# Shaping a nanobody against ClpS

The surface this nanobody covers is made of helices and an adjoining loop, with nonpolar side chains lying beside exposed backbone. It belongs to ClpS, the adapter protein of the ATP-dependent Clp protease, here from Pseudomonadota.

Target sequence: MPDEPPVPPVKPPTQPARDGGAGGAVVAERKAQRVKPPSLYQVVLLNDDYTPMEFVVMVLQHYFQRDLETATHIMLKIHHEGRGVCGVYPKDVAATKVELVLAAARRDGHPLQCIMEAA

Starting nanobody: EVQLVESGGGLVQPGGSLTLSCAASGFTLNFPFMAWYRQAPGKKRELVAGIFFGDITYYMDSVKGRFTISRDNAKNSVYLQMNSLRAEDTAVYYCATPTGSDNSLKGLSRGNLLWGQGTLVTVSS

Predicted structure:
Amino acid sequence: MPDEPPVPPVKPPTQPARDGGAGGAVVAERKAQRVKPPSLYQVVLLNDDYTPMEFVVMVLQHYFQRDLETATHIMLKIHHEGRGVCGVYPKDVAATKVELVLAAARRDGHPLQCIMEAA
Amino acid sequence: EVQLVESGGGLVQPGGSLTLSCAASGFTLNFPFMAWYRQAPGKKRELVAGIFFGDITYYMDSVKGRFTISRDNAKNSVYLQMNSLRAEDTAVYYCATPTGSDNSLKGLSRGNLLWGQGTLVTVSS
């Protein structure tokens, strides 16, 4: 009894390129639907010799919502390792936090550096 | 004259307890932090515990749960309660604070600390 099951539904198709070699790049672009845009950035404070410890802790509490204990431990990490992560945010939020921190530091006369990096 | 004076060291059996004291003279303990360091023979001086403004404490992993740092502003002093002592805790213990009123991140560097003369803790097995 030849009992070949019915042809199963089409597997995820290997879509042929519509056009020549350049179409191969377009097909790869469709597969790039698996590419995740970088949506999260970490905000980082950098060590320096002049910014008061109290100011760094205040920045972490006020702009990054860290409690006093966590803020103090991040401040210690900044000193010991040269940098410390303050939090992770969408790109526009991270950029705003960097701007606010730098403005606060310069207003109070501190050379504190703050940057953002893809998470 | 500005100085820190440690006391309370001594000989103790494993599992025993000691309380170290650090008294400041010539200045008031209102610095951003006070810390205890220790140095065993042939080893580098290492941070054991620290207390920061707002009474935030730090402990090295090997002493966490056994040692407690505290301060008494009325006595211008900082203490290290050491419980469950082990042979590896044998060292000269020093208290330290930033030189002068330095409250910057640089004040945490070892070259920018005012040190006491140390107190010896020996845990004999």
């Amino acid at each position: 009894m030849p009992d070949e099951p019915p042809v199963p539904p089409v597997k995820p198709p290997t879509q042929p390129a519509r056009d020549g070699g350049a179409g191969g790049a377009v097909v790869a672009e469709r597969k790039a639907q698996r590419v995740k845009p970088p949506s999260l950035y970490q905000v980082v404070l950098l060590n320096d010799d002049y910014t008061p410890m109290e100011f760094v802790v205040m920045v972490l509490q006020h702009y990054f919502q860290r409690d006093l204990e966590t803020a103090t431990h991040i401040m210690l990490k900044i000193h010991h390792e040269g940098r410390g992560v303050c939090g992770v945010y969408p790109k526009d939020v991270a950029a705003t936090k960097v701007e606010l921190v730098l403005a606060a530091a310069r207003r109070d006369g501190h050379p504190l550096q703050c940057i953002m990096e893809a998470a | 004259e500005v100085q820190l004076v440690e006391s309370g060291g001594g000989l103790v059996q494993p599992g025993g307890s000691l309380t170290l004291s650090c008294a400041a003279s010539g200045f008031t303990l209102n610095f951003p932090f006070m810390a205890w360091y220790r140095q065993a023979p042939g080893k580098k001086r290492e941070l054991v515990a620290g207390i920061f403004f707002g009474d935030i404490t730090y402990y090295m992993d090997s002493v966490k749960g056994r040692f407690t740092i505290s301060r008494d502003n009325a006595k211008n002093s900082v203490y290290l309660q050491m419980n469950s002592l082990r042979a590896e805790d044998t060292a000269v213990y020093y208290c330290a604070t930033p030189t002068g009123s330095d409250n910057s991140l640089k004040g945490l560097s070892r070259g920018n600390l005012l040190w006491g003369q140390g107190t010896l803790v020996t845990v004999s097995s």

Every structure and effect on binding here is a computed estimate, not a measurement. Numbering runs sequentially along each chain, without an antibody scheme.

The binder starts out touching ClpS through its three variable loops, CDR1, CDR2 and CDR3. All changes are to the binder, and each mutant is compared with the baseline, the best design so far.

## Asparagine in place of Leu105

How does asparagine at this CDR3 position change affinity for ClpS?

Prediction: It probably lowers it.

Leu105 rests against target Met53 and Met75 and makes backbone hydrogen bonds to target Thr51 and His79. The mutant has no reliable bound position. Asparagine is close to leucine in size, but its polar amide probably suits the methionines poorly.

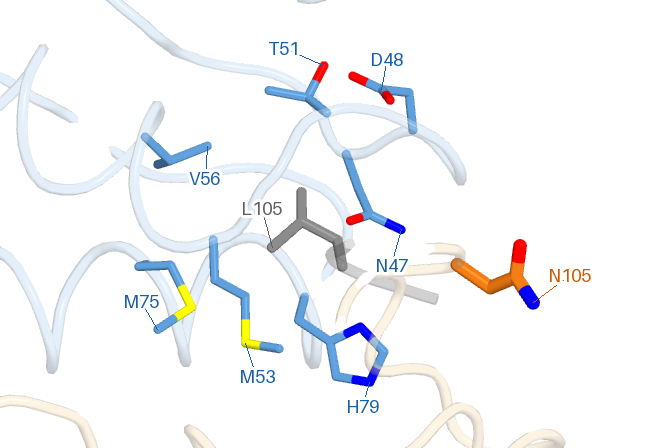
Asparagine (orange) in place of Leu105 (gray), overlaid on the baseline near target Thr51, Met53, Met75 and His79 (blue). Dashes in these pictures mark polar contacts in a single prediction; the text follows the consensus of the predictions, so the two can differ.

## Threonine in place of Phe52

Does threonine here in CDR2 improve binding, or is it a liability?

Prediction: It's a liability.

Phe52 lies against target Thr72 and Leu76, and with threonine the binder's placement becomes uncertain. The shorter, more polar side chain may fail to cover this patch of helix.

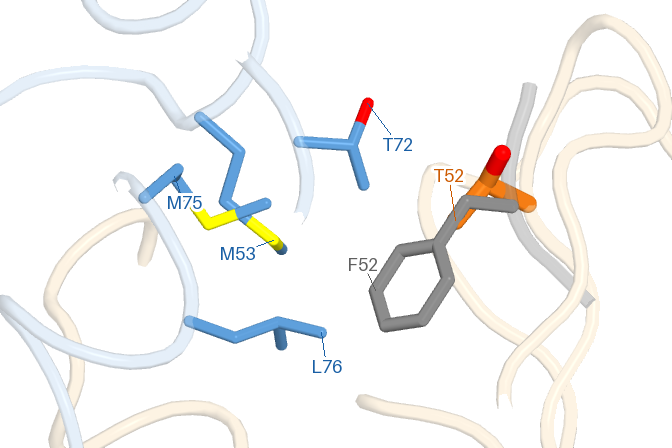
Threonine in place of Phe52, overlaid on the baseline near target Thr72 and Leu76.

## Histidine in place of Phe52

Is the histidine mutant an improvement over the baseline?

Prediction: No, it's a step backward.

Histidine keeps a ring where Phe52 meets target Thr72 and Leu76, yet no convincing complex emerges. Nonpolar character may matter more here than a ring.

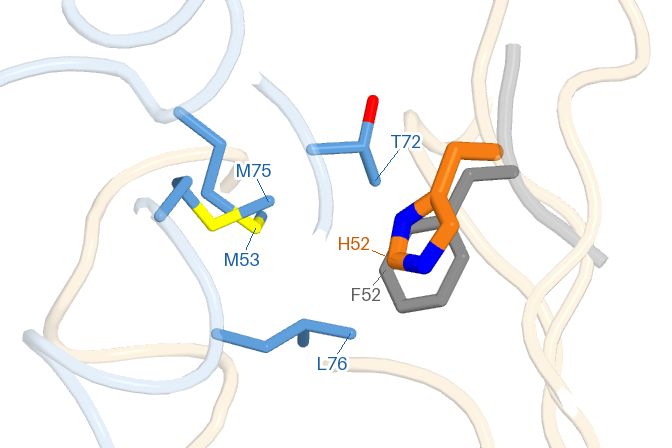
Histidine in place of Phe52, beside target Thr72 and Leu76.

## Isoleucine, histidine and histidine in place of Ser104, Leu105 and Lys106

Are these CDR3 changes likely to reinforce the interaction?

Prediction: No, they likely undermine it.

In the baseline, Ser104 hydrogen-bonds to the backbone of target Asp49, Lys106 leans on that same residue, and Leu105 meets the target methionines. The mutant cannot be placed with confidence. Losing the leucine is a plausible cause, but the changes are not tested separately.

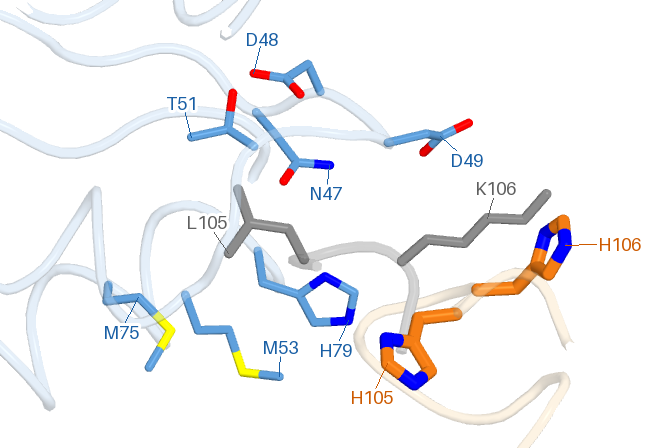
Histidines in place of Leu105 and Lys106, overlaid on the baseline near target Asp49, Met53 and Met75.

## Glycine, leucine and threonine in place of Phe31, Phe52 and Ser104

Do these changes, one in each CDR, hurt binding?

Prediction: No, they help.

Position 31 has no steady target contact before or after. Leu52 preserves the contacts with target Thr72 and Leu76, consistent with a need for nonpolar bulk. Thr104 keeps serine's hydrogen bond to target Asp49 and contact with Tyr50, and also reaches target Thr51. Elsewhere, binder Phe33 loses target Met53, and binder Leu108 loses target Leu76. No single change can take the credit, and all three enter the baseline.

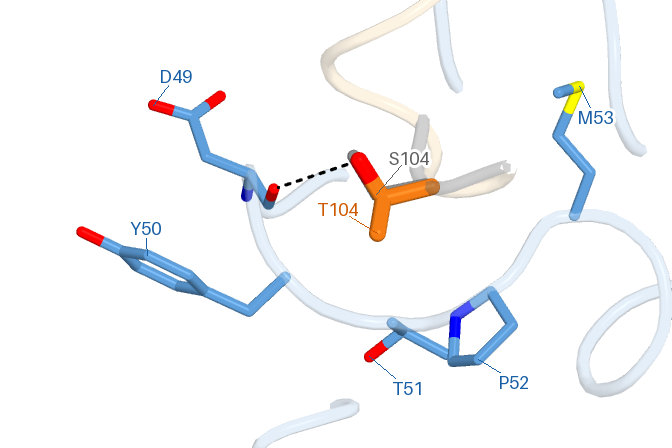
Threonine in place of Ser104, beside target Asp49, Tyr50 and Thr51.

## Tyrosine, asparagine and histidine in place of Phe53, Leu108 and Ser109

True or false: these changes would cost the nanobody some binding.

Prediction: True, much binding is lost.

Phe53 in CDR2 nestles among target Met53, Glu54, Val57, Thr72 and Met75. In CDR3, Leu108 meets target Met53 and His79, while Ser109 only grazes the latter. The mutant finds no dependable fit, perhaps because two largely nonpolar contacts receive polar groups at once.

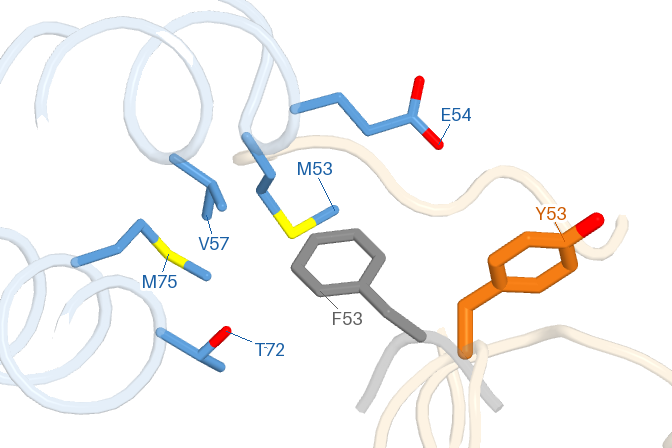
Tyrosine in place of Phe53, overlaid on the baseline near target Met53, Val57 and Met75.

## Glutamine, arginine and glycine in place of Ile56, Tyr58 and Asn103

How does this combination change affinity?

Prediction: It probably lowers it sharply.

In CDR2, Ile56 covers target Leu68, Glu69 and Thr72, and Tyr58 covers target His73 and Leu76. Asn103 in CDR3 bonds backbone to backbone with target Met53. The mutant's bound arrangement is unresolved. Poorer packing or a looser CDR3 could be responsible.

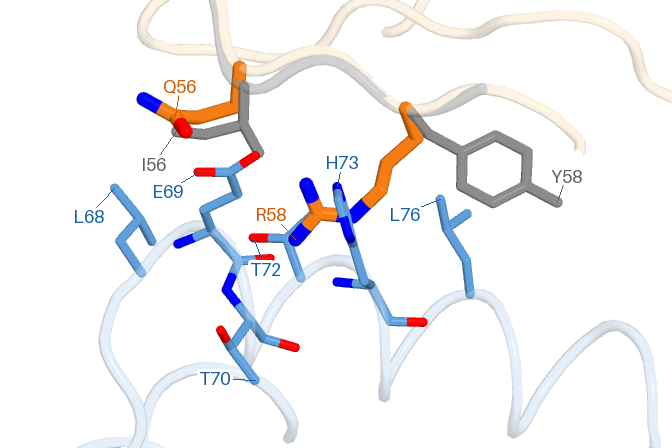
Glutamine and arginine in place of Ile56 and Tyr58, overlaid on the baseline near target Leu68, Thr72 and Leu76.

## Glutamate in place of Arg110

Does this charge reversal in CDR3 improve binding, or is it a liability?

Prediction: It improves binding.

Neither side chain touches ClpS steadily, although the binder's framework residue Leu47 gains a contact with target His80. The effect may be indirect, since local contacts do not explain it. Glu110 joins the baseline.

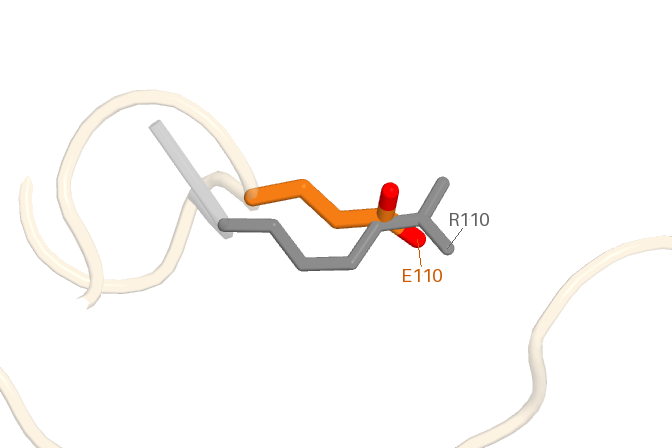
Glutamate in place of Arg110, with no target residue near enough to draw.

## Glycine in place of Lys106

Is the glycine mutant an improvement over the baseline?

Prediction: Yes, a large one.

Lysine merely rests on target Asp49, whereas glycine forms a hydrogen bond with it, backbone to backbone. Binder Phe53 also gains contact with target Met53. Glycine allows backbone angles that other residues resist, which may let CDR3 settle against the target loop. Gly106 is carried forward.

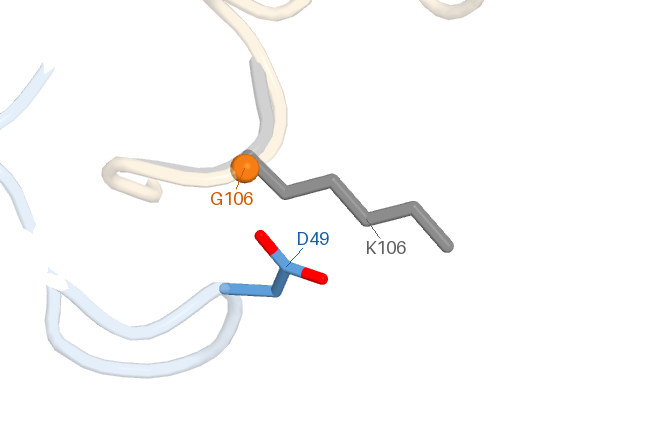
Glycine in place of Lys106, beside target Asp49.

## Serine in place of Pro98

Is serine at the base of CDR3 likely to reinforce the interaction?

Prediction: Yes, it likely does.

Neither residue holds a contact with ClpS, so the interface offers no explanation. Removing proline's rigid ring might relax the loop. Ser98 stays in the baseline.

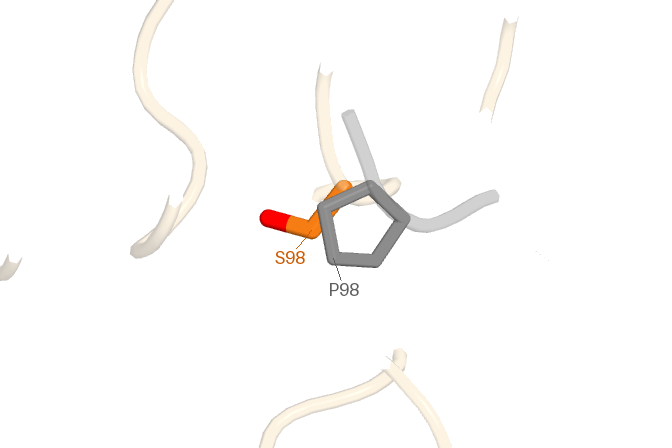
Serine in place of Pro98, with no target residue near enough to draw.

## Histidine in place of Leu108

Does histidine at this CDR3 position hurt binding?

Prediction: Yes, badly.

Leu108 sits against target Met53 and His79, and the mutant has no trustworthy placement. A flat, polar ring probably substitutes poorly for leucine's branched hydrocarbon.

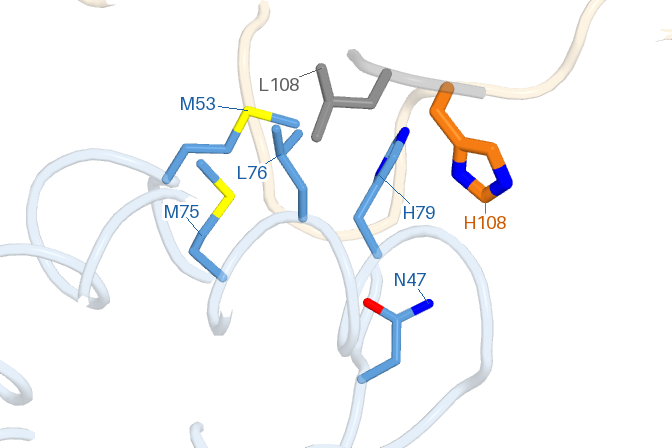
Histidine in place of Leu108, beside target Met53 and His79.

## Threonine in place of Leu108

True or false: threonine here would cost some binding.

Prediction: True, and the loss is large.

The complex becomes uncertain. Threonine is shorter than leucine and carries a hydroxyl, so it may leave target Met53 and His79 poorly covered.

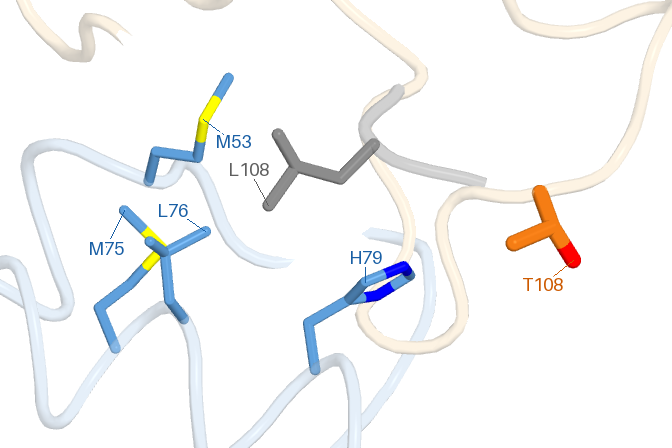
Threonine in place of Leu108, overlaid on the baseline near target Met53 and His79.

## Serine in place of Leu108

How does serine here change affinity?

Prediction: It probably lowers it greatly.

Again no clear binding arrangement appears. Serine presumably offers too little nonpolar surface to replace leucine against target Met53 and His79.

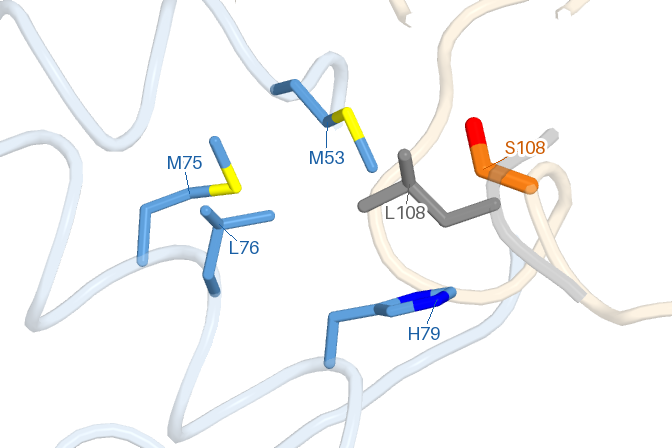
Serine in place of Leu108, beside target Met53 and His79.

## Phenylalanine in place of Leu108

Does phenylalanine improve binding, or is it a liability?

Prediction: It's a serious liability.

Phe108 keeps both of leucine's contacts, reaches target Met75 and makes a backbone hydrogen bond to target His79. These contacts do not explain the loss. Taken together, the mutants at 108 suggest that leucine's size and shape matter along with its nonpolar character.

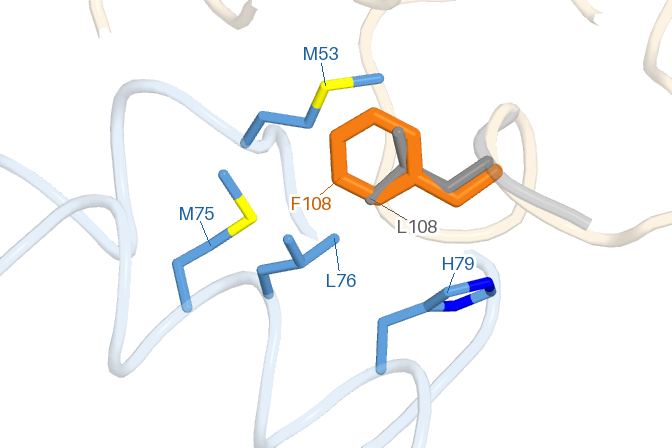
Phenylalanine in place of Leu108, beside target Met53, Met75 and His79.

## Methionine in place of Ile56

Is this CDR2 mutant an improvement over the baseline?

Prediction: No, it's a big step backward.

Methionine still touches target Leu68 and Thr72 but gives up Glu69, which forms a salt bridge with binder Lys64. Binder Phe53 loses target Thr72 and Met75, and binder Thr57 loses its backbone hydrogen bond to target His73. The longer, flexible side chain may unsettle CDR2 more than a salt bridge can offset.

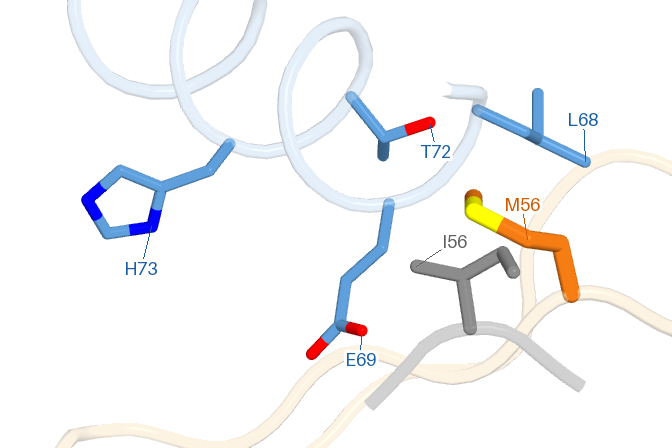
Methionine in place of Ile56, beside target Leu68, Glu69, Thr72 and His73.

## Isoleucine in place of Leu105

Is isoleucine here in CDR3 likely to reinforce the interaction?

Prediction: No, it likely undermines it severely.

Both isomers touch target Asp48 and Val56 and bond to the backbone of target Thr51. Isoleucine adds packing against target Thr51, Met53 and His79, but loses target Met75 and the hydrogen bond to His79. Branching nearer the backbone may stop it from seating as leucine does.

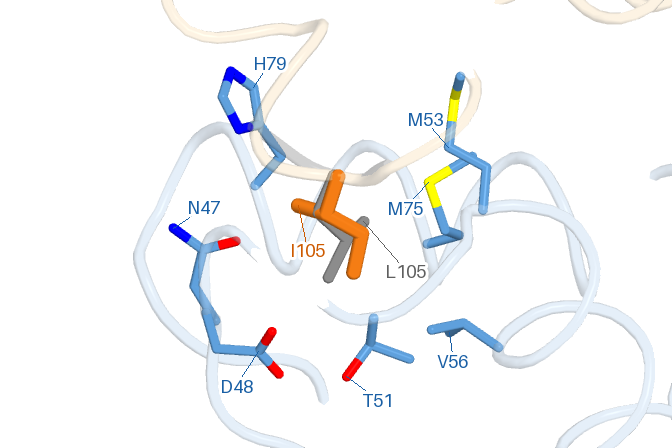
Isoleucine in place of Leu105, beside target Thr51, Val56, Met75 and His79.

## What ClpS wants from a binder

The best design carries Gly31, Leu52, Ser98, Thr104, Gly106 and Glu110. It is predicted to bind far better than the start, with a confidently modelled interface.

Final nanobody: EVQLVESGGGLVQPGGSLTLSCAASGFTLNGPFMAWYRQAPGKKRELVAGILFGDITYYMDSVKGRFTISRDNAKNSVYLQMNSLRAEDTAVYYCATSTGSDNTLGGLSEGNLLWGQGTLVTVSS

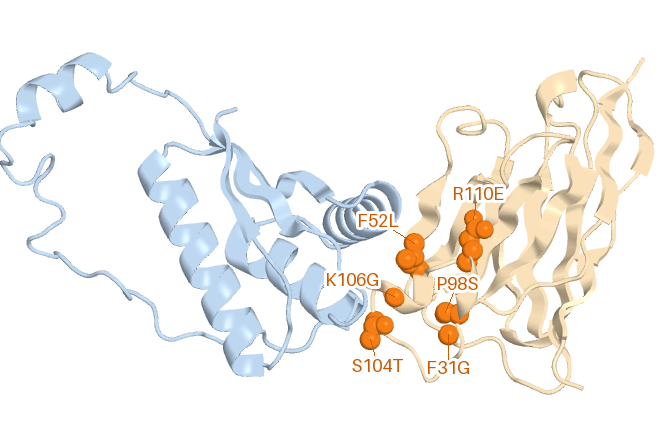
The final complex, with ClpS pale blue, the binder pale orange and side chains that differ from the start as orange spheres.

In CDR3, the predictions favor leucine at both 105 and 108, against the target patch around Met53, Met75 and His79. They also favor hydrogen bonds from binder residues 103 to 106 to the backbone of target Asp49, Thr51 and Met53, with glycine at 106. Ser98 and Glu110 appear to help without steady contact.

In CDR2, they favor nonpolar or aromatic side chains against the target helices: Leu52, Phe53, Ile56 and Tyr58, although the evidence for Leu52, Phe53 and Tyr58 comes from combined changes.

They argue against polar replacements at binder positions 52, 105 and 108. Even nonpolar substitutes call for care, since methionine at 56, isoleucine at 105 and phenylalanine at 108 each carry a large predicted cost.